# Fitting a minibinder to a Pseudomonadota peroxiredoxin

This peroxiredoxin site asks a binder to cover nonpolar side chains while satisfying the charged groups and exposed backbone around them. Arginines border one part of the surface, and acidic residues border another.

Target sequence: MLVFFRFAGCPACNIAIPYYQRNLQPTLHDWGVPLVAVSPQVPERLGEIKSRHGLTLEVASDKDNALGRRFGILYEFDEPSRQASLANGPGIGAVTGTGTWELPQPAVIVIGRDRHVHFAEVSPDWLVRTEADPLLEAVRTLLEAAAPPAVRAVR

Starting binder, 69 residues: SRIRELIEEFRRLRREARELYRRVLERLKRRGIDGPDEELNARDRALVVRLRRVRFELVQAMIEAARQQ

Computed backbone of the complex, before any changes:
């Protein structure tokens, strides 16, 4: 399971990622399903969200926004937002090390071993996160479909 | 009011953006992740930019209103 977030300093991300560790990771761990939080932030600073919240889930850097671009979830800052960002810090291009103004939308993407997306949800408004129960149901359904026929068969 | 107008615009854009991403993600479900990058057309890119702009303006208007109360 991939959970896309913007960067370690993002307020909404500091609420969402600990929520997913509490409500997804124990069950996903028991099922042997990886949970990875993914951000285009440079790896040197990305660990701050793990340290801040004592996180044990994997946190990974999406270099050059490669996965976010693959999945069509990138957005770009408009000019007023770029000016506001530069007035208050180094700009998004420095946060990601890319020199661009691109960030991923918050998203949850479940990929099967067949390399197909099984479940995905994007939160383009950042006000509503994908809740844990629908995500666990989606993963459980994927695992049941992949089980050997003898496990699912009526004898 | 200005806040009410922003809320209505935000809700409309959010609905349209959720449908846009539903279509993108349905393609990824069918063809898998090893295919070409997903590219939004110019209309869909503008929709996402507009949604973000309206959300920012709404949040700022709500903060300003709270400070005056």
């Amino acid at each position: 399971m991939l959970v896309f977030f913007r960067f370690a300093g993002c307020p909404a991300c500091n609420i969402a990622i600990p929520y997913y560790q509490r409500n997804l990771q124990p069950t996903l761990h028991d099922w042997g399903v990886p949970l990875v939080a993914v951000s285009p932030q440079v790896p040197e600073r990305l660990g701050e969200i793990k340290s801040r919240h004592g996180l044990t889930l994997e946190v990974a850097s999406d270099k050059d926004n490669a996965l976010g671009r693959r999945f069509g979830i990138l957005y770009e800052f408009d000019e007023p937002s770029r000016q506001a960002s530069l007035a208050n810090g180094p700009g998004i291009g420095a946060v990601t090390g890319t020199g661009t103004w691109e960030l991923p939308q918050p998203a949850v993407i479940v990929i099967g071993r067949d390399r197909h997306v099984h479940f995905a949800e994007v939160s383009p408004d950042w006000l509503v996160r994908t809740e844990a129960d629908p995500l666990l149901e989606a993963v459980r359904t994927l695992l049941e479909a992949a089980a050997p026929p003898a496990v699912r068969a009526v004898r | 009011s200005r806040i009410r107008e922003l809320i209505e615009e935000f809700r409309r854009l959010r609905r349209e953006a959720r449908e846009l991403y539903r279509r993108v993600l349905e393609r990824l479900k069918r063809r898998g992740i090893d295919g070409p990058d997903e590219e939004l057309n110019a209309r869909d890119r503008a929709l996402v930019v507009r949604l973000r702009r309206v959300r920012f303006e709404l949040v700022q208007a709500m903060i300003e209103a709270a400070r005056q109360q």

The binder's first helix sets Tyr21, Leu25 and Leu28 against a patch that includes target Phe71, Ile73, Val117, Ala120 and Val122. The following loop packs Ile33 against target Phe71 and Ile111 and forms salt bridges to target Arg70 and Arg115. The second helix offers arginines to target Glu76 and Asp78.

All structures and binding effects here are computed, not measured. Each design builds on the working design, the best so far, and only improvements are carried forward.

## Design 1

The short version for K29R, G32Y and D37P: likely much worse binding. In the starting binder, Lys29 and Gly32 make backbone hydrogen bonds to target His116, and Asp37 pairs with target Arg70. The variant has no reliable placement. Losing that charge pair could matter, as could restricting the loop by removing glycine and adding proline.

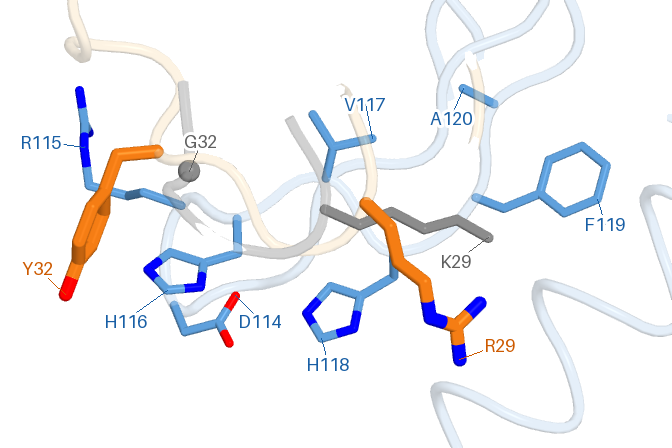
G32Y and K29R near target Arg115, His116 and Val117, with old side chains gray, new ones orange and target residues blue. Here and below, any dashes link polar atoms that lie close in one sampled model; the text counts only contacts that most of the models share.

## Design 2

For this binder, L25M with R30K is predicted to hinder binding severely. On the first helix, Leu25 rests against target Ala120, while Arg30 only grazes target His116. The new contacts are uncertain. Flexible methionine may fit the patch less well, but the two substitutions cannot be separated.

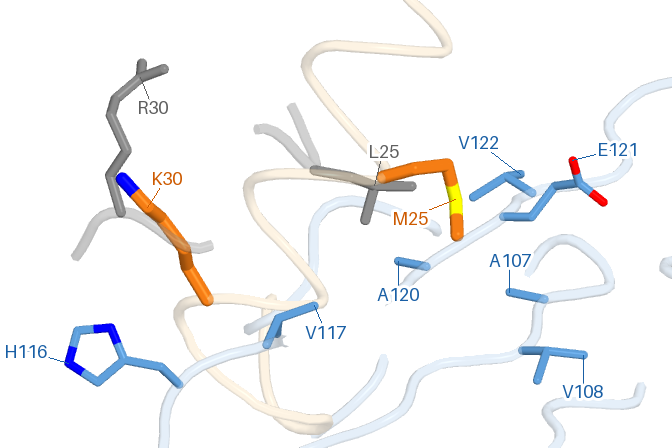
L25M and R30K, overlaid on the earlier pose, near target His116, Val117 and Ala120.

## Design 3

Logged R31H. Predicted affinity for the target: worsened. Binder Arg31, at the end of the first helix, makes only marginal contact with target His116, and the histidine variant cannot be placed confidently. The contacts do not explain the loss.

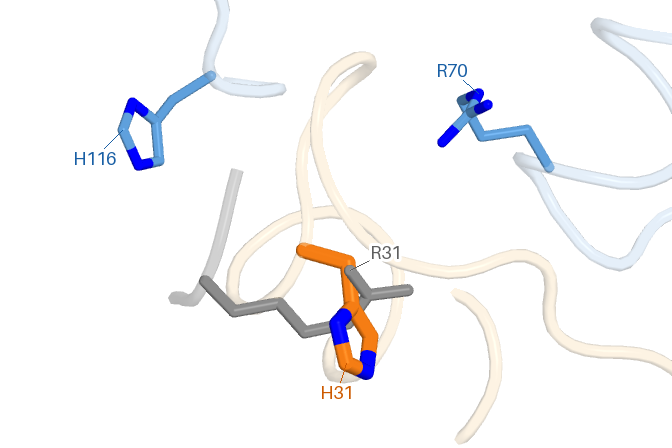
R31H beside target Arg70 and His116.

## Design 4

The short version for V49R: likely better binding. On the second helix, Val49 packs against target Asp78, whereas arginine hardly reaches it. A positive side chain may suit this acidic neighborhood better than a nonpolar one, although no salt bridge appears. V49R enters the working design.

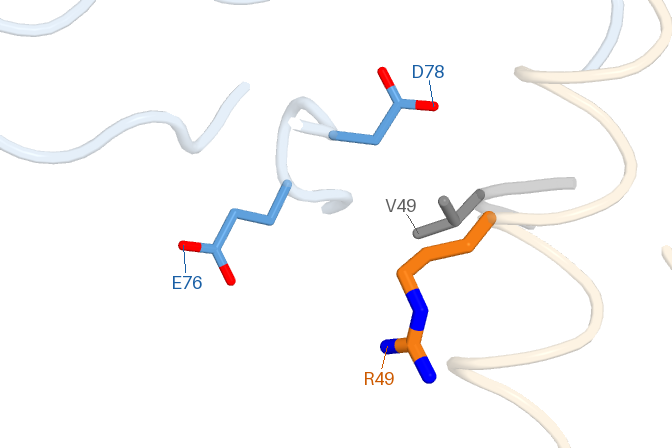
V49R beside target Glu76 and Asp78.

## Design 5

For this binder, combining A17Q, Y21H and E38K is expected to hinder binding greatly. Binder Ala17 sits against target Pro124, and binder Glu38 shares a backbone hydrogen bond with target Arg70. Binder Tyr21 covers target Ile73, Val122 and Pro124 and hydrogen-bonds to Gln105. No dependable pose emerges. The smaller, more polar histidine may cover that surface poorly, though either companion substitution could contribute.

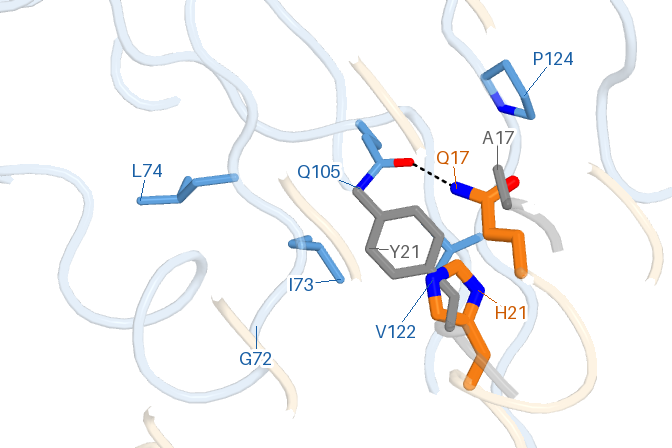
Y21H and A17Q near target Ile73, Gln105, Val122 and Pro124.

## Design 6

Logged R49S and R52Y. Modelled affinity: worsened. Binder Ser49 gains hydrogen bonds to target Glu76 and Asp78. Binder Tyr52 keeps the arginine's contact with target Tyr75 and also reaches Gln105, Pro106, Pro124 and Trp126. However, the pose shifts, and binder Arg14 loses its salt bridge to target Asp125. The local gains may come at the expense of the fit elsewhere.

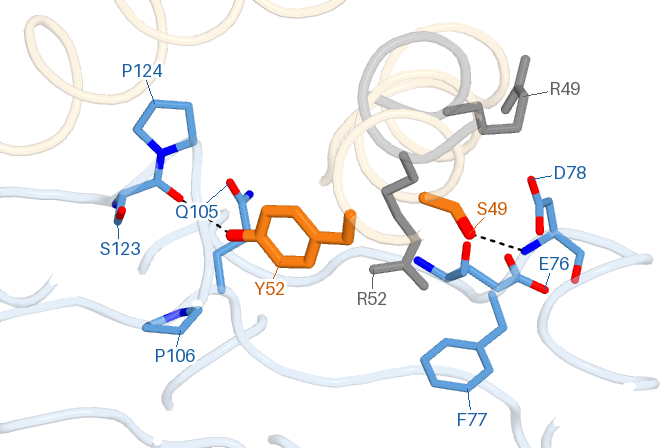
R52Y and R49S among target Glu76, Asp78, Gln105 and Pro124.

## Design 7

The short version for K29M, R45Y and R49T: likely better binding. Binder Arg45 has no stable partner in the working design, but Tyr45 lies against target Leu74, Tyr75, Glu76 and Glu102 and hydrogen-bonds to both glutamates. Binder Thr49 adds a hydrogen bond to the backbone of target Glu76, and binder Met29 keeps lysine's contacts with target His116 and Val117. Binder Tyr21 trades its hydrogen bond to target Gln105 for one to the Phe71 backbone.

The new tyrosine, offering both a broad ring and a hydroxyl, is a plausible contributor, but its effect is not isolated. All three substitutions are carried forward.

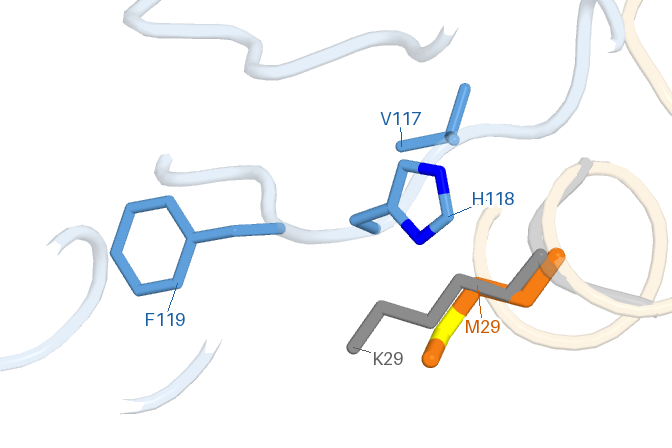
K29M beside target Val117, His118 and Phe119.

## Design 8

For this binder, L28Y is predicted to hinder binding sharply. Binder Leu28 nestles against target Phe71 and Val117 and shares a backbone hydrogen bond with the latter. The variant's placement is uncertain. Tyrosine is probably too bulky or polar where the chains approach so closely.

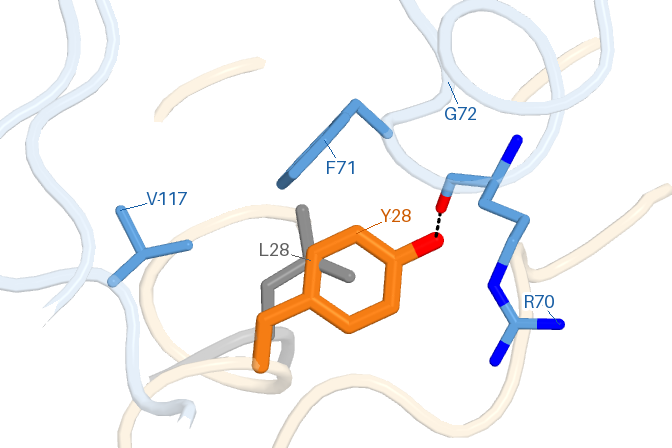
L28Y beside target Phe71 and Val117.

## Design 9

Logged R18E. Computed affinity: much worsened. Binder Arg18 has no persistent target contact in the working design, and the variant gives no trustworthy pose, so direct contacts offer no explanation. Because this arginine pairs with target Asp125 in the starting complex, charge repulsion is one possibility.

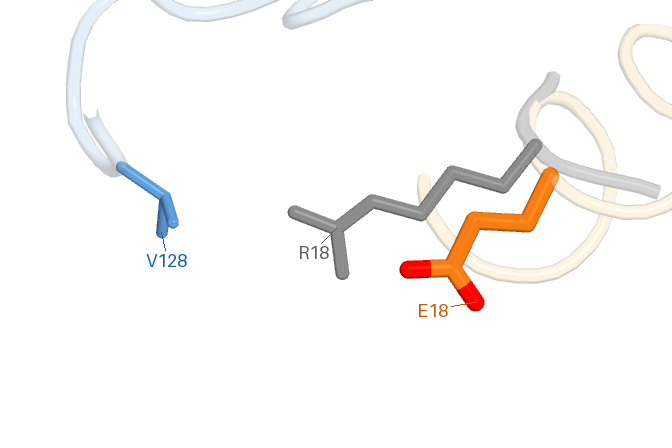
R18E, overlaid on the earlier pose, near target Val128.

## Design 10

The short version for Y21A with R55K: likely far worse binding. Binder Tyr21 covers target Ile73 and Val122 and hydrogen-bonds to the Phe71 backbone, while binder Arg55 merely brushes target Asp125. The new interface is unresolved. Losing the ring and its hydroxyl seems the likelier cause, though neither substitution is tested alone.

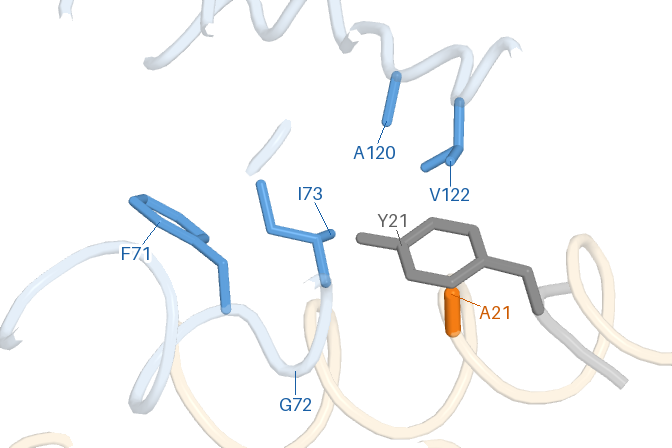
Y21A near target Phe71, Ile73 and Val122.

## Design 11

For this binder, F10L, L25M and R55V together are expected to hinder binding badly. Binder Phe10 leans on target Asp125, which binder Arg55 only skims, and binder Leu25 meets target Val117 and Ala120. No convincing pose results. L25M again accompanies a large loss, which casts suspicion on it without isolating it.

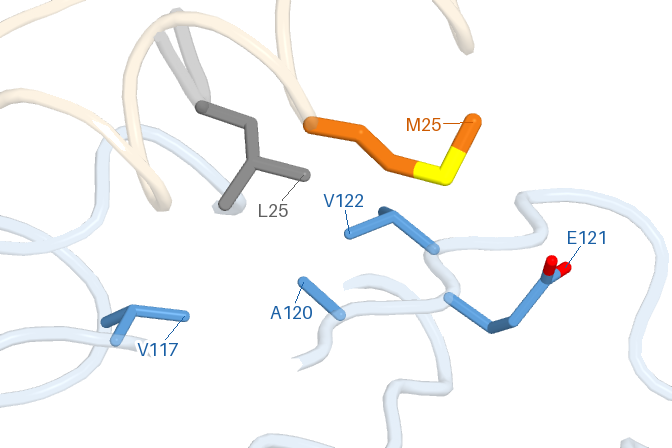
L25M near target Val117, Ala120 and Val122.

## Design 12

Logged L25I. Predicted affinity: greatly worsened. Isoleucine matches leucine in size and nonpolar character, yet the packing against target Val117 and Ala120 gives way to an uncertain pose. Shape probably matters here: isoleucine branches closer to the backbone, which changes its reach and suits a helix less well.

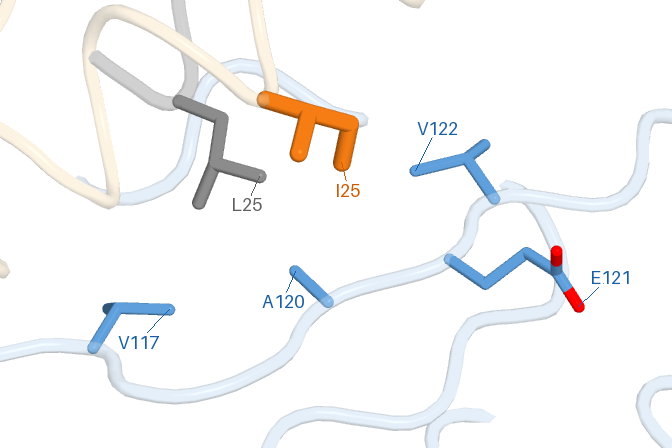
L25I near target Val117, Ala120 and Val122.

## Design 13

The short version for R14I with R53Y: likely much worse binding. Binder Arg14 and Arg53, one on each helix, form salt bridges to target Asp125 and Asp78 respectively. The variant cannot be positioned reliably. Neither replacement is charged, so losing both pairings is a reasonable explanation.

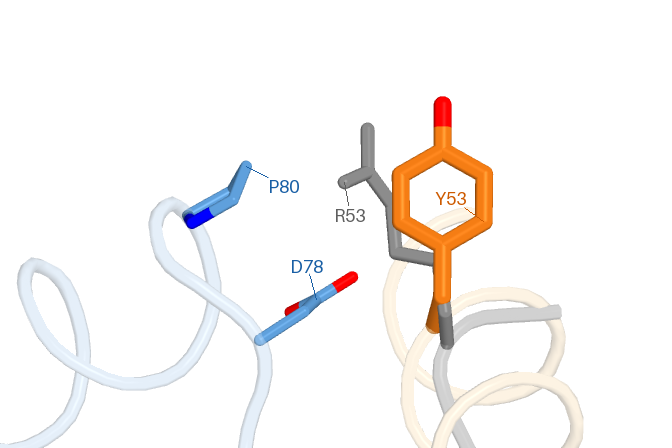
R53Y, overlaid on the earlier pose, beside target Asp78 and Pro80.

## Design 14

For this binder, V48L is predicted to hinder binding severely. On the second helix, Val48 fits against target Tyr75 and Gln105, while the larger leucine makes only glancing contact with target Leu74 and Gln105. The binder's loop gains contacts, but its Arg14 salt bridge and the hydrogen bonds from its Tyr21 and Leu28 to the target backbone disappear. The extra bulk may disturb how the helices sit.

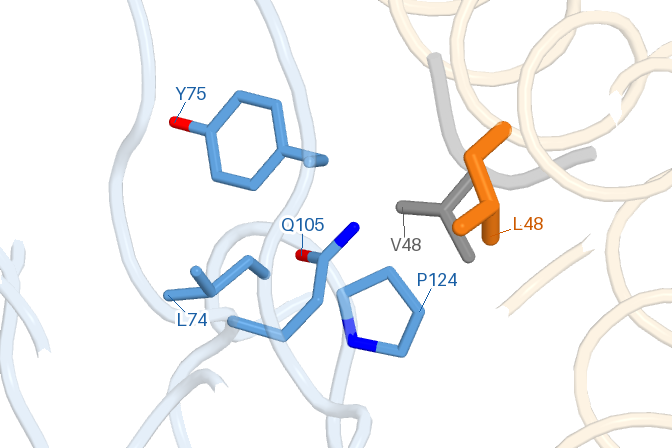
V48L among target Leu74, Tyr75 and Gln105.

## Design 15

Logged M29F. Expected affinity: much worsened. Phenylalanine keeps the backbone hydrogen bond to target His116 but loses methionine's packing against target Val117. Binder Ile33 also loses contact with target Ile111. A rigid ring may be unable to follow a surface that flexible lysine and methionine both reach.

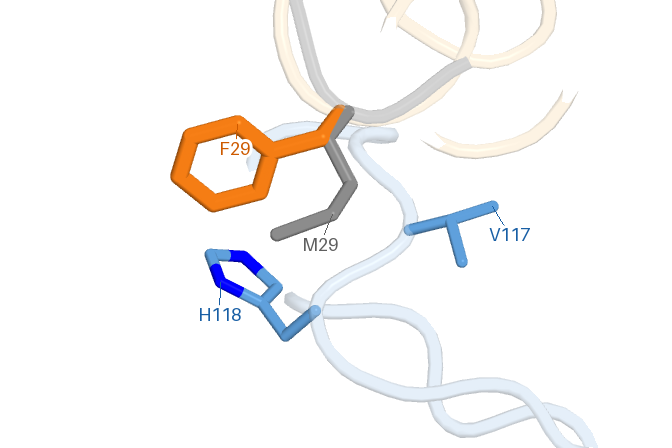
M29F beside target Val117 and His118.

## Design 16

The short version for L25I, I33F and R53Y: likely far worse binding. In the binder's loop, Ile33 contacts target Phe71, Ile111 and Arg115, where phenylalanine could be crowded. R53Y removes the charge that pairs with target Asp78. The variant lacks a credible pose, and since L25I alone gives a large loss, little can be concluded about the other two.

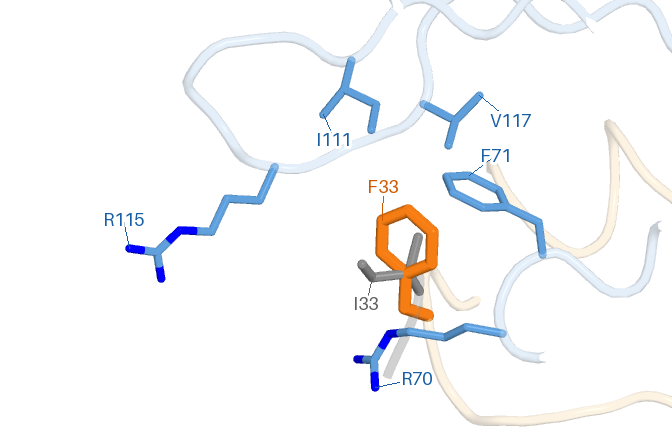
I33F among target Phe71, Ile111 and Arg115.

## Design 17

For this binder, D44Q with R52N is predicted to help binding. On the second helix, Asp44 hydrogen-bonds to target Gln105, whereas its replacement only brushes target Gly72 and Gln105. Binder Asn52 stays against target Tyr75 but gives up arginine's contacts with target Phe77 and Ser81. It also removes a positive charge near target Arg6. Relief of that repulsion may outweigh the lost contacts, though D44Q could contribute too. Both substitutions are kept.

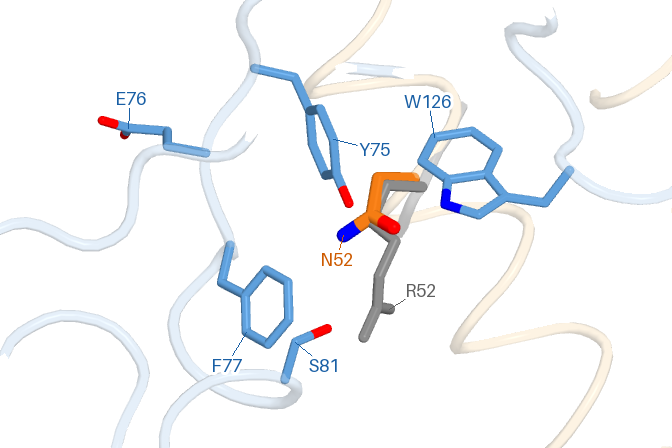
R52N near target Tyr75, Phe77 and Ser81.

## The resulting binder

Design 17 is the best overall, with predicted binding far better than the start. It carries K29M, D44Q, R45Y, V49T (by way of arginine) and R52N.

Final sequence: SRIRELIEEFRRLRREARELYRRVLERLMRRGIDGPDEELNARQYALVTRLNRVRFELVQAMIEAARQQ

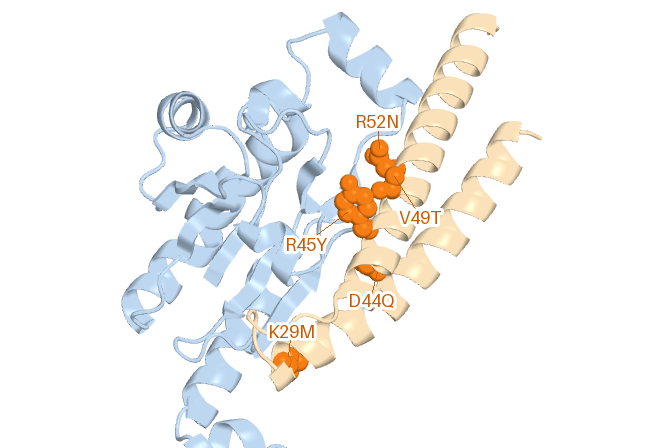
The final complex, with the target pale blue, the binder pale orange and side chains that differ from the start as orange spheres.

## What this target wants

The predictions favor closely fitted nonpolar side chains over target Phe71, Val117 and Ala120: leucine at binder positions 25 and 28, and a flexible chain such as methionine at 29. They also favor a compact Val48 against target Tyr75 and Gln105. Single substitutions support each of these preferences. Binder Tyr21 and Ile33 combine packing with hydrogen bonds to the target backbone, though their evidence comes from combined substitutions.

Around target Glu76 and Tyr75, the favored combinations use neutral polar residues: binder Tyr45, Thr49 and Asn52. Elsewhere the charges are complementary, with binder Arg14 and Arg53 facing target Asp125 and Asp78, and binder Asp34 facing target Arg70 and Arg115.

The predictions argue against aromatic rings at binder positions 28 and 29, isoleucine at 25, leucine at 48, glutamate at 18, histidine at 31 and, more tentatively, positive charge near target Arg6. They favor matching shape and charge across both helices over simply adding bulk or contacts.